Mutating a minibinder against a thioesterase domain-containing protein

A leucine on one of the target's loops, directly after an aspartate and a proline, offers a hydrophobic side chain in a largely polar neighbourhood. The target is a thioesterase domain-containing protein, possibly one domain of it, and the binder has 85 residues.

Target sequence: MHEDPTPADARVENKQQMPSGGTKGTSFDPLNIELGELDRKMGVEVEEQSAERMVATMPVEGNRQALGLLHGGASVALGEMLGSWAAVIHGSTMGKVAVGTDINATHHASAKSGRVRGVATAIRLGRTMTSHEVVITHIDTGRRLCTVRITNYLKDASGE

Starting binder: SKLKISVEADPEKNTIEIDINGKEYTINLKNFGVKYKEMDLKVKIERDGDTTTLEIYINGKLFLTLTLDEDGKITDFAIKKLAAQ

Modelled complex:
């Protein structure tokens, strides 16, 4: 194995029974954002995570409205989660927190079963605001179900 | 300046632990719906001026890209879902 000595000293270790006696006293860790209660109830599974792009899936089952179709509100809730996580990631590198200000959605089609995928893409990652578009697609058919636009305001964490 | 970086897998806890200049980060893989019996980690490091980029692979697949400034502060990252084992 060739080891190139660089200014960065990096080590890779694969341990199967390491005692976790370390101390973790940090208040917020953008790498360790966890699913919230609503996200868990909706069955969300995260596929990609960054400020520029968030991707997650959820089942139609458990998220149906009274007539058996995927609830439009569940699509909006997925869009909210994706845009908010992306905004939090962006703000965290600047010491800022994200507060949702606006969300809107257009529902194009329905789904009766299977899973949907939400893809959030950054429109703008600013110092005071972020804007994302979230497209929700039915995985099995590729059909576009919902388009969400979401805006977040960024404020200083210490100035709350 | 000199960065000290270590990356450890803990398959029992289903976590990846990253230490950058003494600051620890723990990534819980449960959010991605996966648990591994074995985790083979590979780390690629690239410097471009004052910027350091880490690419962390789990079992041959890119999982995490970190961007660090010269002091080791994380300025950007991206995480991708891993295939279940």
């Amino acid at each position: 194995m060739h080891e190139d000595p660089t200014p960065a000293d990096a080590r890779v270790e694969n341990k199967q029974q390491m005692p976790s006696g370390g101390t973790k006293g940090t208040s917020f860790d953008p790498l360790n954002i966890e699913l919230g209660e609503l996200d868990r109830k909706m069955g969300v599974e995260v596929e990609e995570q960054s400020a520029e792009r968030m991707v997650a899936t959820m089942p139609v089952e458990g998220n149906r409205q009274a007539l058996g179709l995927l609830h439009g509100g569940a699509s909006v809730a997925l869009g909210e989660m994706l845009g908010s996580w992306a905004a939090v990631i962006h703000g965290s590198t600047m010491g800022k927190v994200a507060v949702g200000t606006d969300i809107n959605a257009t529902h194009h089609a329905s789904a009766k079963s299977g899973r949907v995928r939400g893809v959030a893409t950054a429109i703008r990652l600013g110092r005071t605001m972020t804007s994302h578009e979230v497209v929700i697609t039915h995985i099995d058919t590729g059909r576009r179900l919902c388009t969400v636009r979401i805006t977040n305001y960024l404020k200083d964490a210490s100035g709350e | 300046s000199k960065l000290k970086i270590s990356v450890e897998a803990d398959p029992e806890k289903n976590t990846i632990e990253i230490d950058i200049n003494g600051k620890e980060y723990t990534i819980n893989l449960k959010n991605f719906g996966v648990k591994y019996k074995e985790m083979d980690l590979k780390v690629k490091i690239e410097r471009d001026g004052d910027t350091t980029t880490l690419e962390i692979y789990i079992n041959g697949k890119l999982f995490l890209t970190l961007t660090l400034d010269e002091d080791g502060k994380i300025t950007d990252f991206a995480i991708k879902k891993l295939a279940a084992q």

All structures and binding changes here are computed from modelled interfaces, and none is measured. The starting binder pairs its first strand with target Asp9, Arg11 and Glu13, and its seventh strand and following loop with target Gln49 and Glu47. Binder Tyr25, Leu66 and Phe77 meet the leucine, target Leu31. Mutations always refer to the binder, and each variant is compared with the parent, the best design so far.

For p.Ser6Thr with p.Glu24Asp, the predicted affinity class is unaltered. Ser6, in the first strand, only grazes target Arg11, while Glu24, in the third, has a backbone hydrogen bond to target Lys24. Neither replacement holds a steady contact, so both interactions look dispensable. The parent stays.

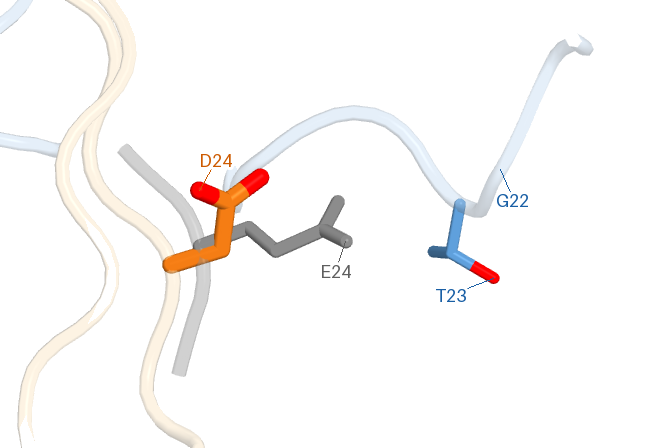
The p.Glu24Asp site near target Gly22 and Thr23, with the old side chain gray, the new one orange and target residues blue. Throughout, dashed lines are the polar contacts of just the one model drawn; a bond that most other predictions lack is treated as absent in the text.

Predicted affinity following p.Glu12Ser and p.Leu64Met turns out about the same. The loop serine gives up a faint contact with target Gln16. In the sixth strand, the longer, flexible methionine rests against target Leu31, which leucine hardly reaches, and binder Ser6 settles against target Arg11. The extra packing brings no clear benefit and is not kept.

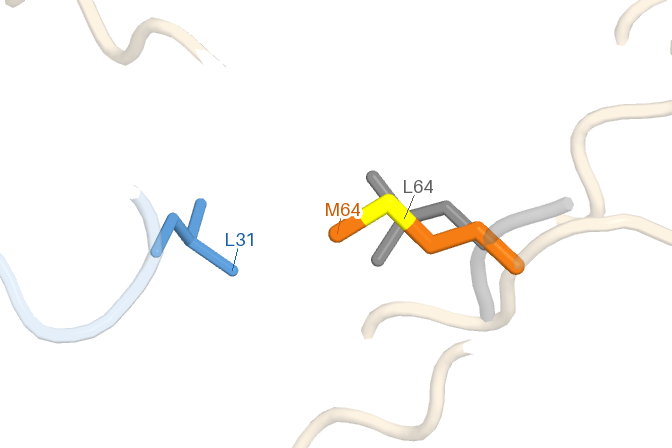
Binder p.Leu64Met beside target Leu31.

With p.Lys4Glu and p.Phe32Leu, the binder is modelled as about as tight as the parent. Position 4 loses a marginal touch on target Asp9. Loop residue Phe32 lies against target Val46, whereas the smaller leucine only brushes target Gln49 in a shifted pose. Neither mutation is carried forward.

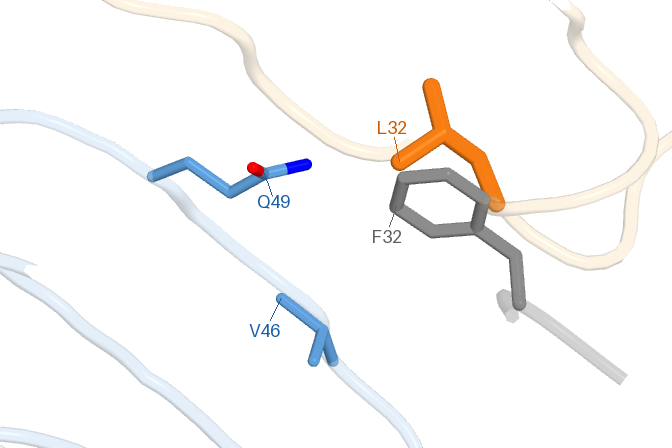
Binder p.Phe32Leu with target Val46 and Gln49.

The variant carrying p.Asn31Arg and p.Ile74Asp is predicted to be affinity-reducing. In the parent, Asn31 hydrogen-bonds to the backbone of target Ile33, and Ile74 lightly touches target Leu31 and Thr93. Both loop residues become charged, and the variant cannot be placed reliably. Arginine may be too long for that bond, or aspartate unwelcome beside a leucine. The parent stays.

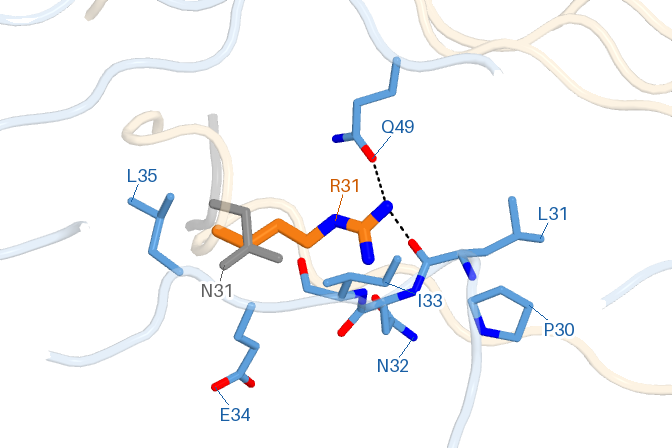
Binder p.Asn31Arg with target Pro30 through Leu35 and Gln49.

The computed affinity class for p.Leu3Asp with p.Leu64His is compromised. Leu3, near the binder's N terminus, covers target Ala8 and pairs its backbone with target Asp9, while Leu64 borders target Leu31. The variant has no dependable docked position and is dropped. Charge repulsion from target Asp9 or added polarity near target Leu31 could be responsible.

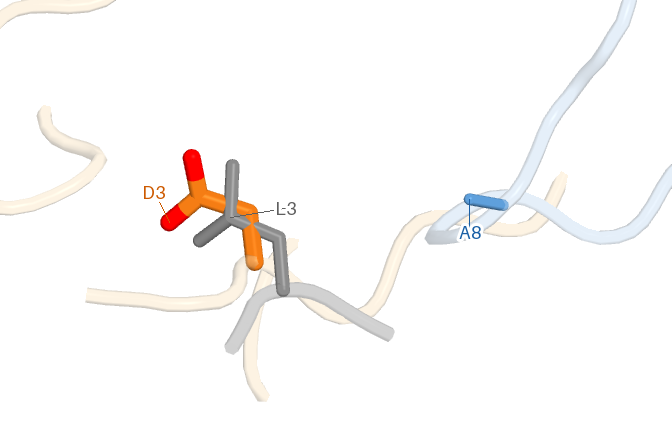
Binder p.Leu3Asp near target Ala8.

After p.Glu8Gln and p.Ile45Val, predicted affinity is essentially unchanged. First-strand Glu8 forms a salt bridge with target Lys15 and touches target Met18, but also sits near the like-charged target Glu13. Glutamine removes both attraction and repulsion, which may cancel, and just skims target Arg11 as the pose moves. In the fourth strand, valine exchanges packing on target Ala10 for slight contact with target Pro5. The parent stays.

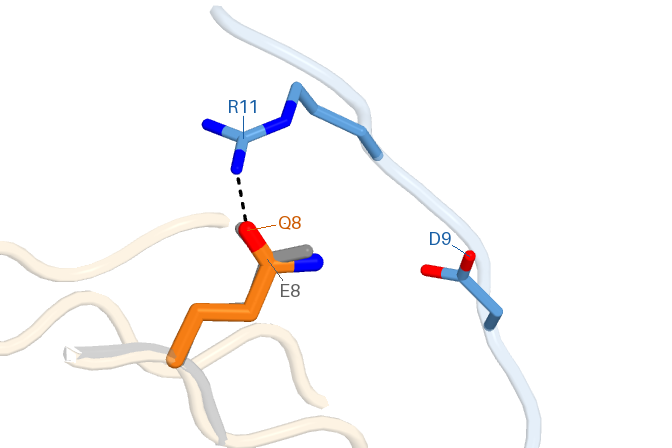
Binder p.Glu8Gln with target Asp9 and Arg11, the old binder laid onto the new pose.

Combining p.Ser6Gln and p.Ile45Leu gives a binder expected to hold about as tightly as the parent. Position 6 trades a faint touch on target Arg11 for one on target Glu13. Leu45 leaves target Ala10 and only grazes target Ala8. Both positions seem tolerant here, and neither change is kept.

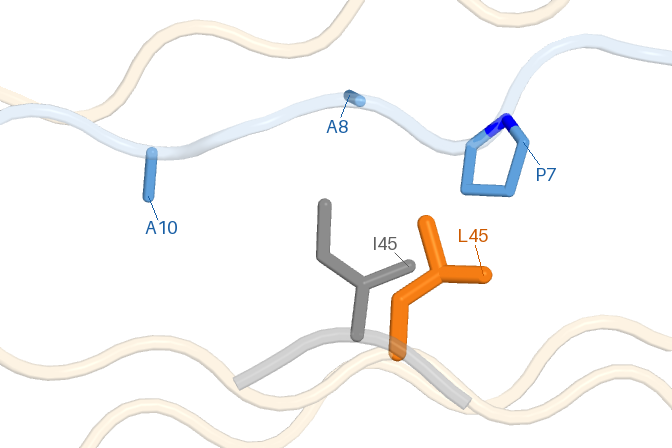
Binder p.Ile45Leu with target Pro7, Ala8 and Ala10.

The pair p.Arg47Glu and p.Phe77His is predicted to be strongly affinity-enhancing. In the fourth strand, Arg47 leans on target Pro7, while glutamate has no steady contact. In the seventh, histidine preserves phenylalanine's packing against target Pro30, Leu31 and Ile89 and adds a hydrogen bond to target Gln49. Binder Ile74 also closes onto target Leu31. A flat ring with polar nitrogens plausibly suits a hydrophobic patch edged by an amide, though the charge reversal may contribute too. This variant becomes the parent.

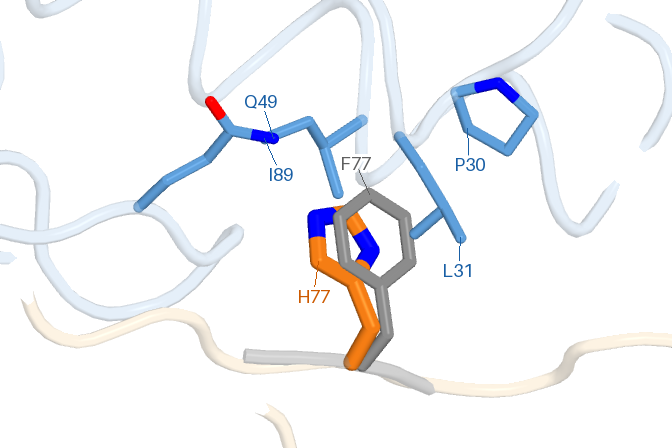
Binder p.Phe77His among target Pro30, Leu31, Gln49 and Ile89.

For p.Ile5Gln with p.His77Thr, the predicted affinity class is compromised. First-strand position 5 loses light contacts with target Asp9 through Arg11. Threonine still touches target Pro30 and Leu31, but reaches neither target Ile89 nor Gln49. The pose shifts, and binder Ile74 comes off target Leu31. Threonine is probably too short, although Gln5 may share the blame. The parent stays.

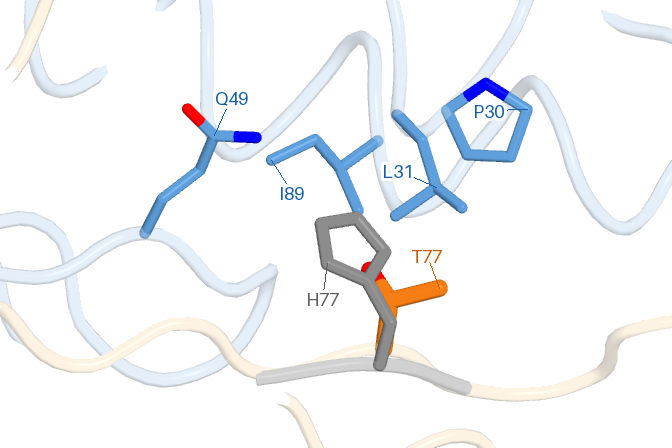
Binder p.His77Thr with target Pro30, Leu31, Gln49 and Ile89.

Modelled affinity following p.Thr26Leu and p.Ile45Leu turns out lower. Third-strand position 26 keeps its backbone hydrogen bond to target Asp29. Leu45 moves from target Ala10 to Thr6 and Ala8, and binder Lys73 loses its bond to the backbone of target Thr93. Leu45 was tolerated in the earlier parent, which casts some suspicion on Leu26, but the contacts give no clear explanation. The variant is dropped.

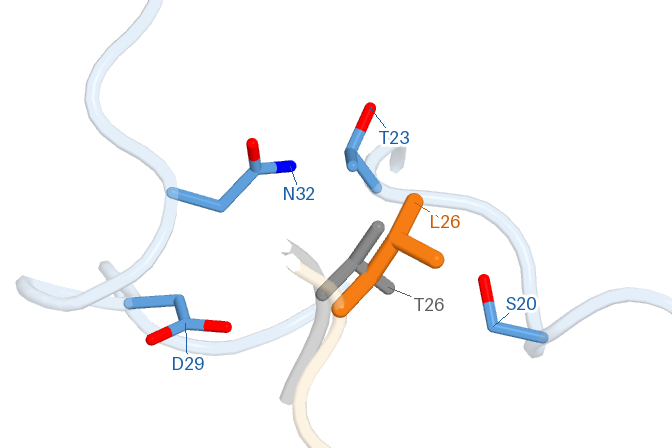
Binder p.Thr26Leu with target Ser20, Thr23, Asp29 and Asn32.

With p.Asp19Ile and p.Leu41Tyr, the binder is predicted to be roughly as tight as the parent. Second-strand position 19 loses a slight touch on target Met18, and the bulky fourth-strand tyrosine fails to keep leucine's contact with target Val12. The pose shifts and binder Phe32 gains packing on target Glu47, perhaps compensating. The parent stays.

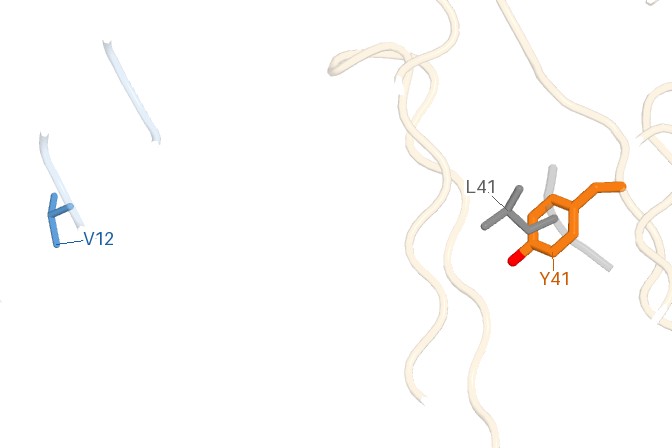
Binder p.Leu41Tyr near target Val12.

The variant with p.Glu8Asp and p.Ile27Thr comes out affinity-neutral in the prediction. In this parent Glu8 only skims target Glu13 and Lys15, as does aspartate. The smaller, more polar threonine in the third strand loosens contact with target Leu31, but binder Leu64 moves against that leucine and may make up the difference. Neither mutation is kept.

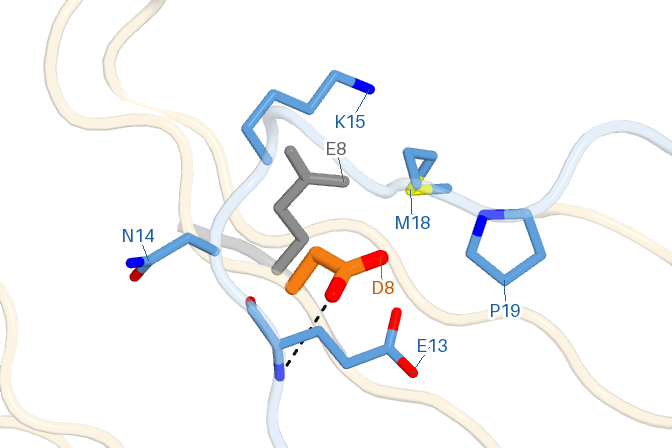
Binder p.Glu8Asp with target Glu13, Asn14, Lys15, Met18 and Pro19.

The computed affinity class for p.Thr26Ser with p.Asn31Tyr is severely compromised. Position 26 switches its backbone hydrogen bond from target Asp29 to Asn32. Tyr31 keeps the packing on target Leu35 and backbone pairing with target Val46, but replaces asparagine's bond to the target Ile33 backbone with a bond and packing to target Glu34. Binder Ile74 leaves target Leu31. New contacts elsewhere, including a salt bridge from binder Lys23 to target Asp29, do not rescue it. As with arginine, a large residue at 31 may fit this loop poorly, though neither is tested alone. The parent stays.

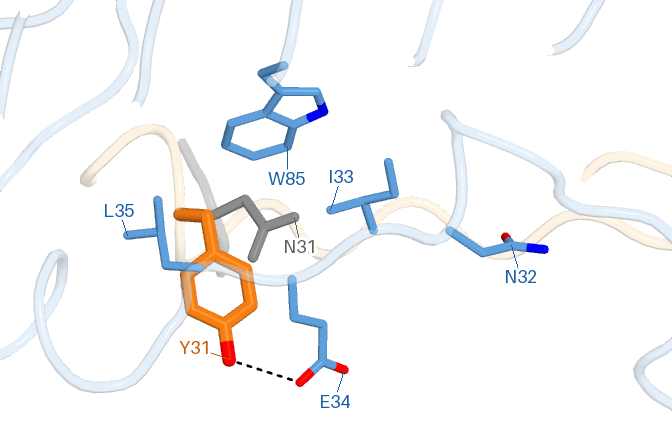
Binder p.Asn31Tyr with target Asn32, Ile33, Glu34, Leu35 and Trp85.

Following p.Leu3Phe and p.Phe32Leu, predicted affinity is lower. Position 3 still grazes target Asp9, and position 32 still meets target Val46. However, the pose shifts, binder Asn31 loses its backbone pairing with target Val46, and binder Thr26 bonds to target Asn32 instead of Asp29. Leu32 was tolerated earlier, so the cost may depend on Phe3 or on this parent. The variant is dropped.

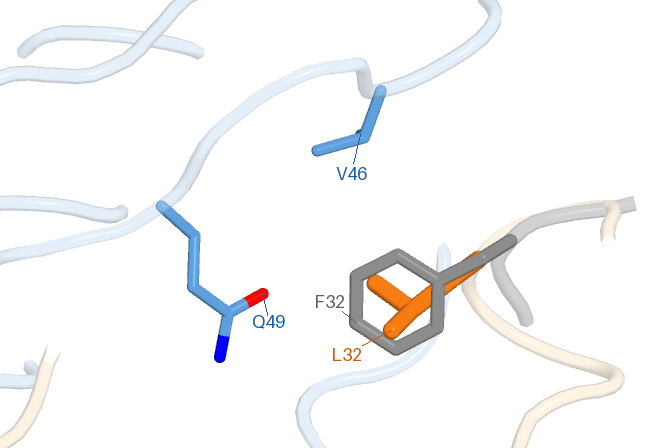
Binder p.Phe32Leu with target Val46 and Gln49, the old binder laid onto the new pose.

Pairing p.Tyr25Lys with p.His77Phe gives a binder predicted to be far looser than the parent. The third-strand tyrosine spans target Asp29, Pro30 and Leu31, whereas lysine reaches only the leucine. Phe77 keeps its hydrophobic contacts but cannot hydrogen-bond to target Gln49. Binder Asn31 gains packing on target Val46, while the bonds from binder Thr26 and Lys73 disappear. This fits a useful role for His77, but losing the ring at 25 could matter as much. The parent stays.

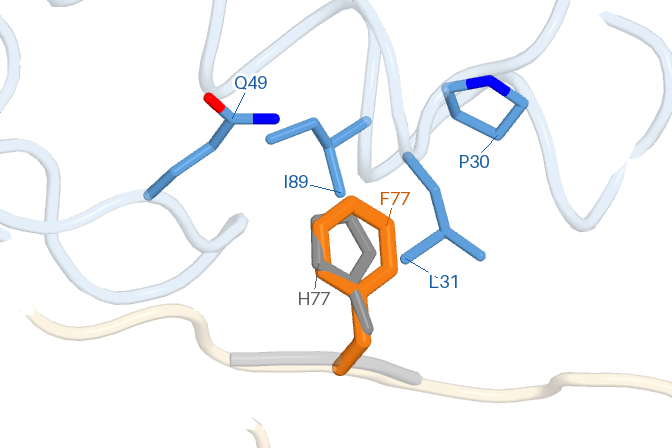
Binder p.His77Phe among target Pro30, Leu31, Gln49 and Ile89.

The combination of p.Tyr25His and p.Glu38Lys is modelled as affinity-neutral. Histidine lies against target Asp29 and Leu31 and hydrogen-bonds to the aspartate, suggesting that another ring can stand in for tyrosine. Loop position 38 has no steady contact with either charge. Backbone bonds form from binder Ala9 and Met39 to target Glu13 and Asn14, respectively. The bonds from binder Thr26 and Lys73 vanish again, so neither seems essential. The parent stays.

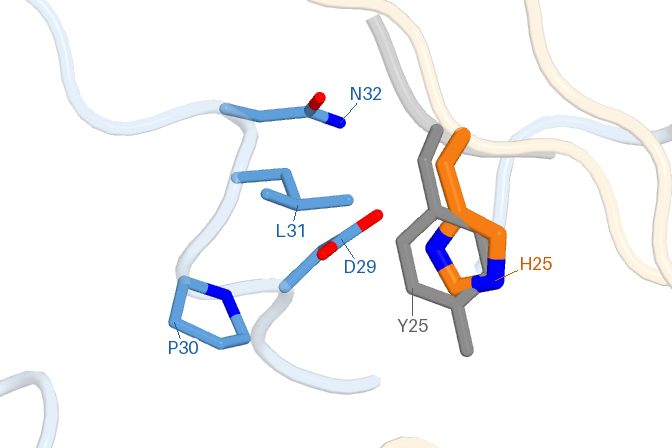
Binder p.Tyr25His with target Asp29, Pro30, Leu31 and Asn32.

For p.Pro11Val with p.Ile16Val, the predicted affinity class is improved. Loop residue Val11 makes only a faint new contact with target Lys15, and second-strand position 16 has no steady contact before or after. The contacts do not explain the gain, though replacing proline might let the end of the first strand settle better. Both mutations are kept.

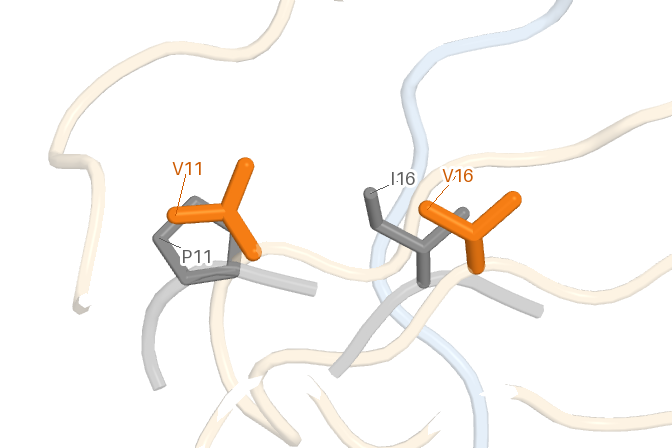
Binder p.Pro11Val and p.Ile16Val, with no target residue close enough to be drawn.

That variant is the best overall. It carries p.Pro11Val, p.Ile16Val, p.Arg47Glu and p.Phe77His, and is predicted to bind far better than the start, with a confidently modelled interface.

Final binder: SKLKISVEADVEKNTVEIDINGKEYTINLKNFGVKYKEMDLKVKIEEDGDTTTLEIYINGKLFLTLTLDEDGKITDHAIKKLAAQ

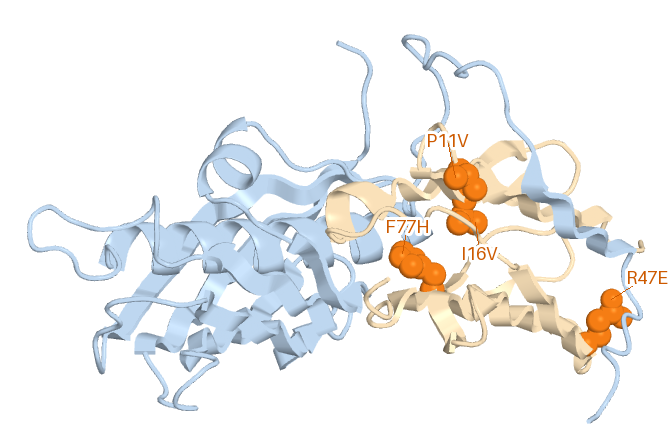
The whole final complex, with the target pale blue, the binder pale orange and side chains that differ from the start as orange spheres.

The predictions favor a binder that pairs backbones with two stretches of this target, Asp9 to Lys15 and Val46 to Gln49, and surrounds target Leu31 with binder Tyr25, Ile27, Leu66, Ile74 and His77. At binder position 77 they favor histidine, which covers target Pro30, Leu31 and Ile89 while bonding to target Gln49. They also favor a ring at 25, tyrosine or histidine, and a compact asparagine at 31 to meet the target Ile33 backbone. Glu47, Val11 and Val16 belong to the favored binder, though their roles are unclear, while positions 6, 8, 12, 24 and 38 tolerate the changes tried.

The predictions argue against large side chains at 31, losing the ring at 25 or 77, and charged or polar replacements for the hydrophobic residues at 3, 64 and 74. Because every mutation comes with a partner, these preferences remain inferences from pairs.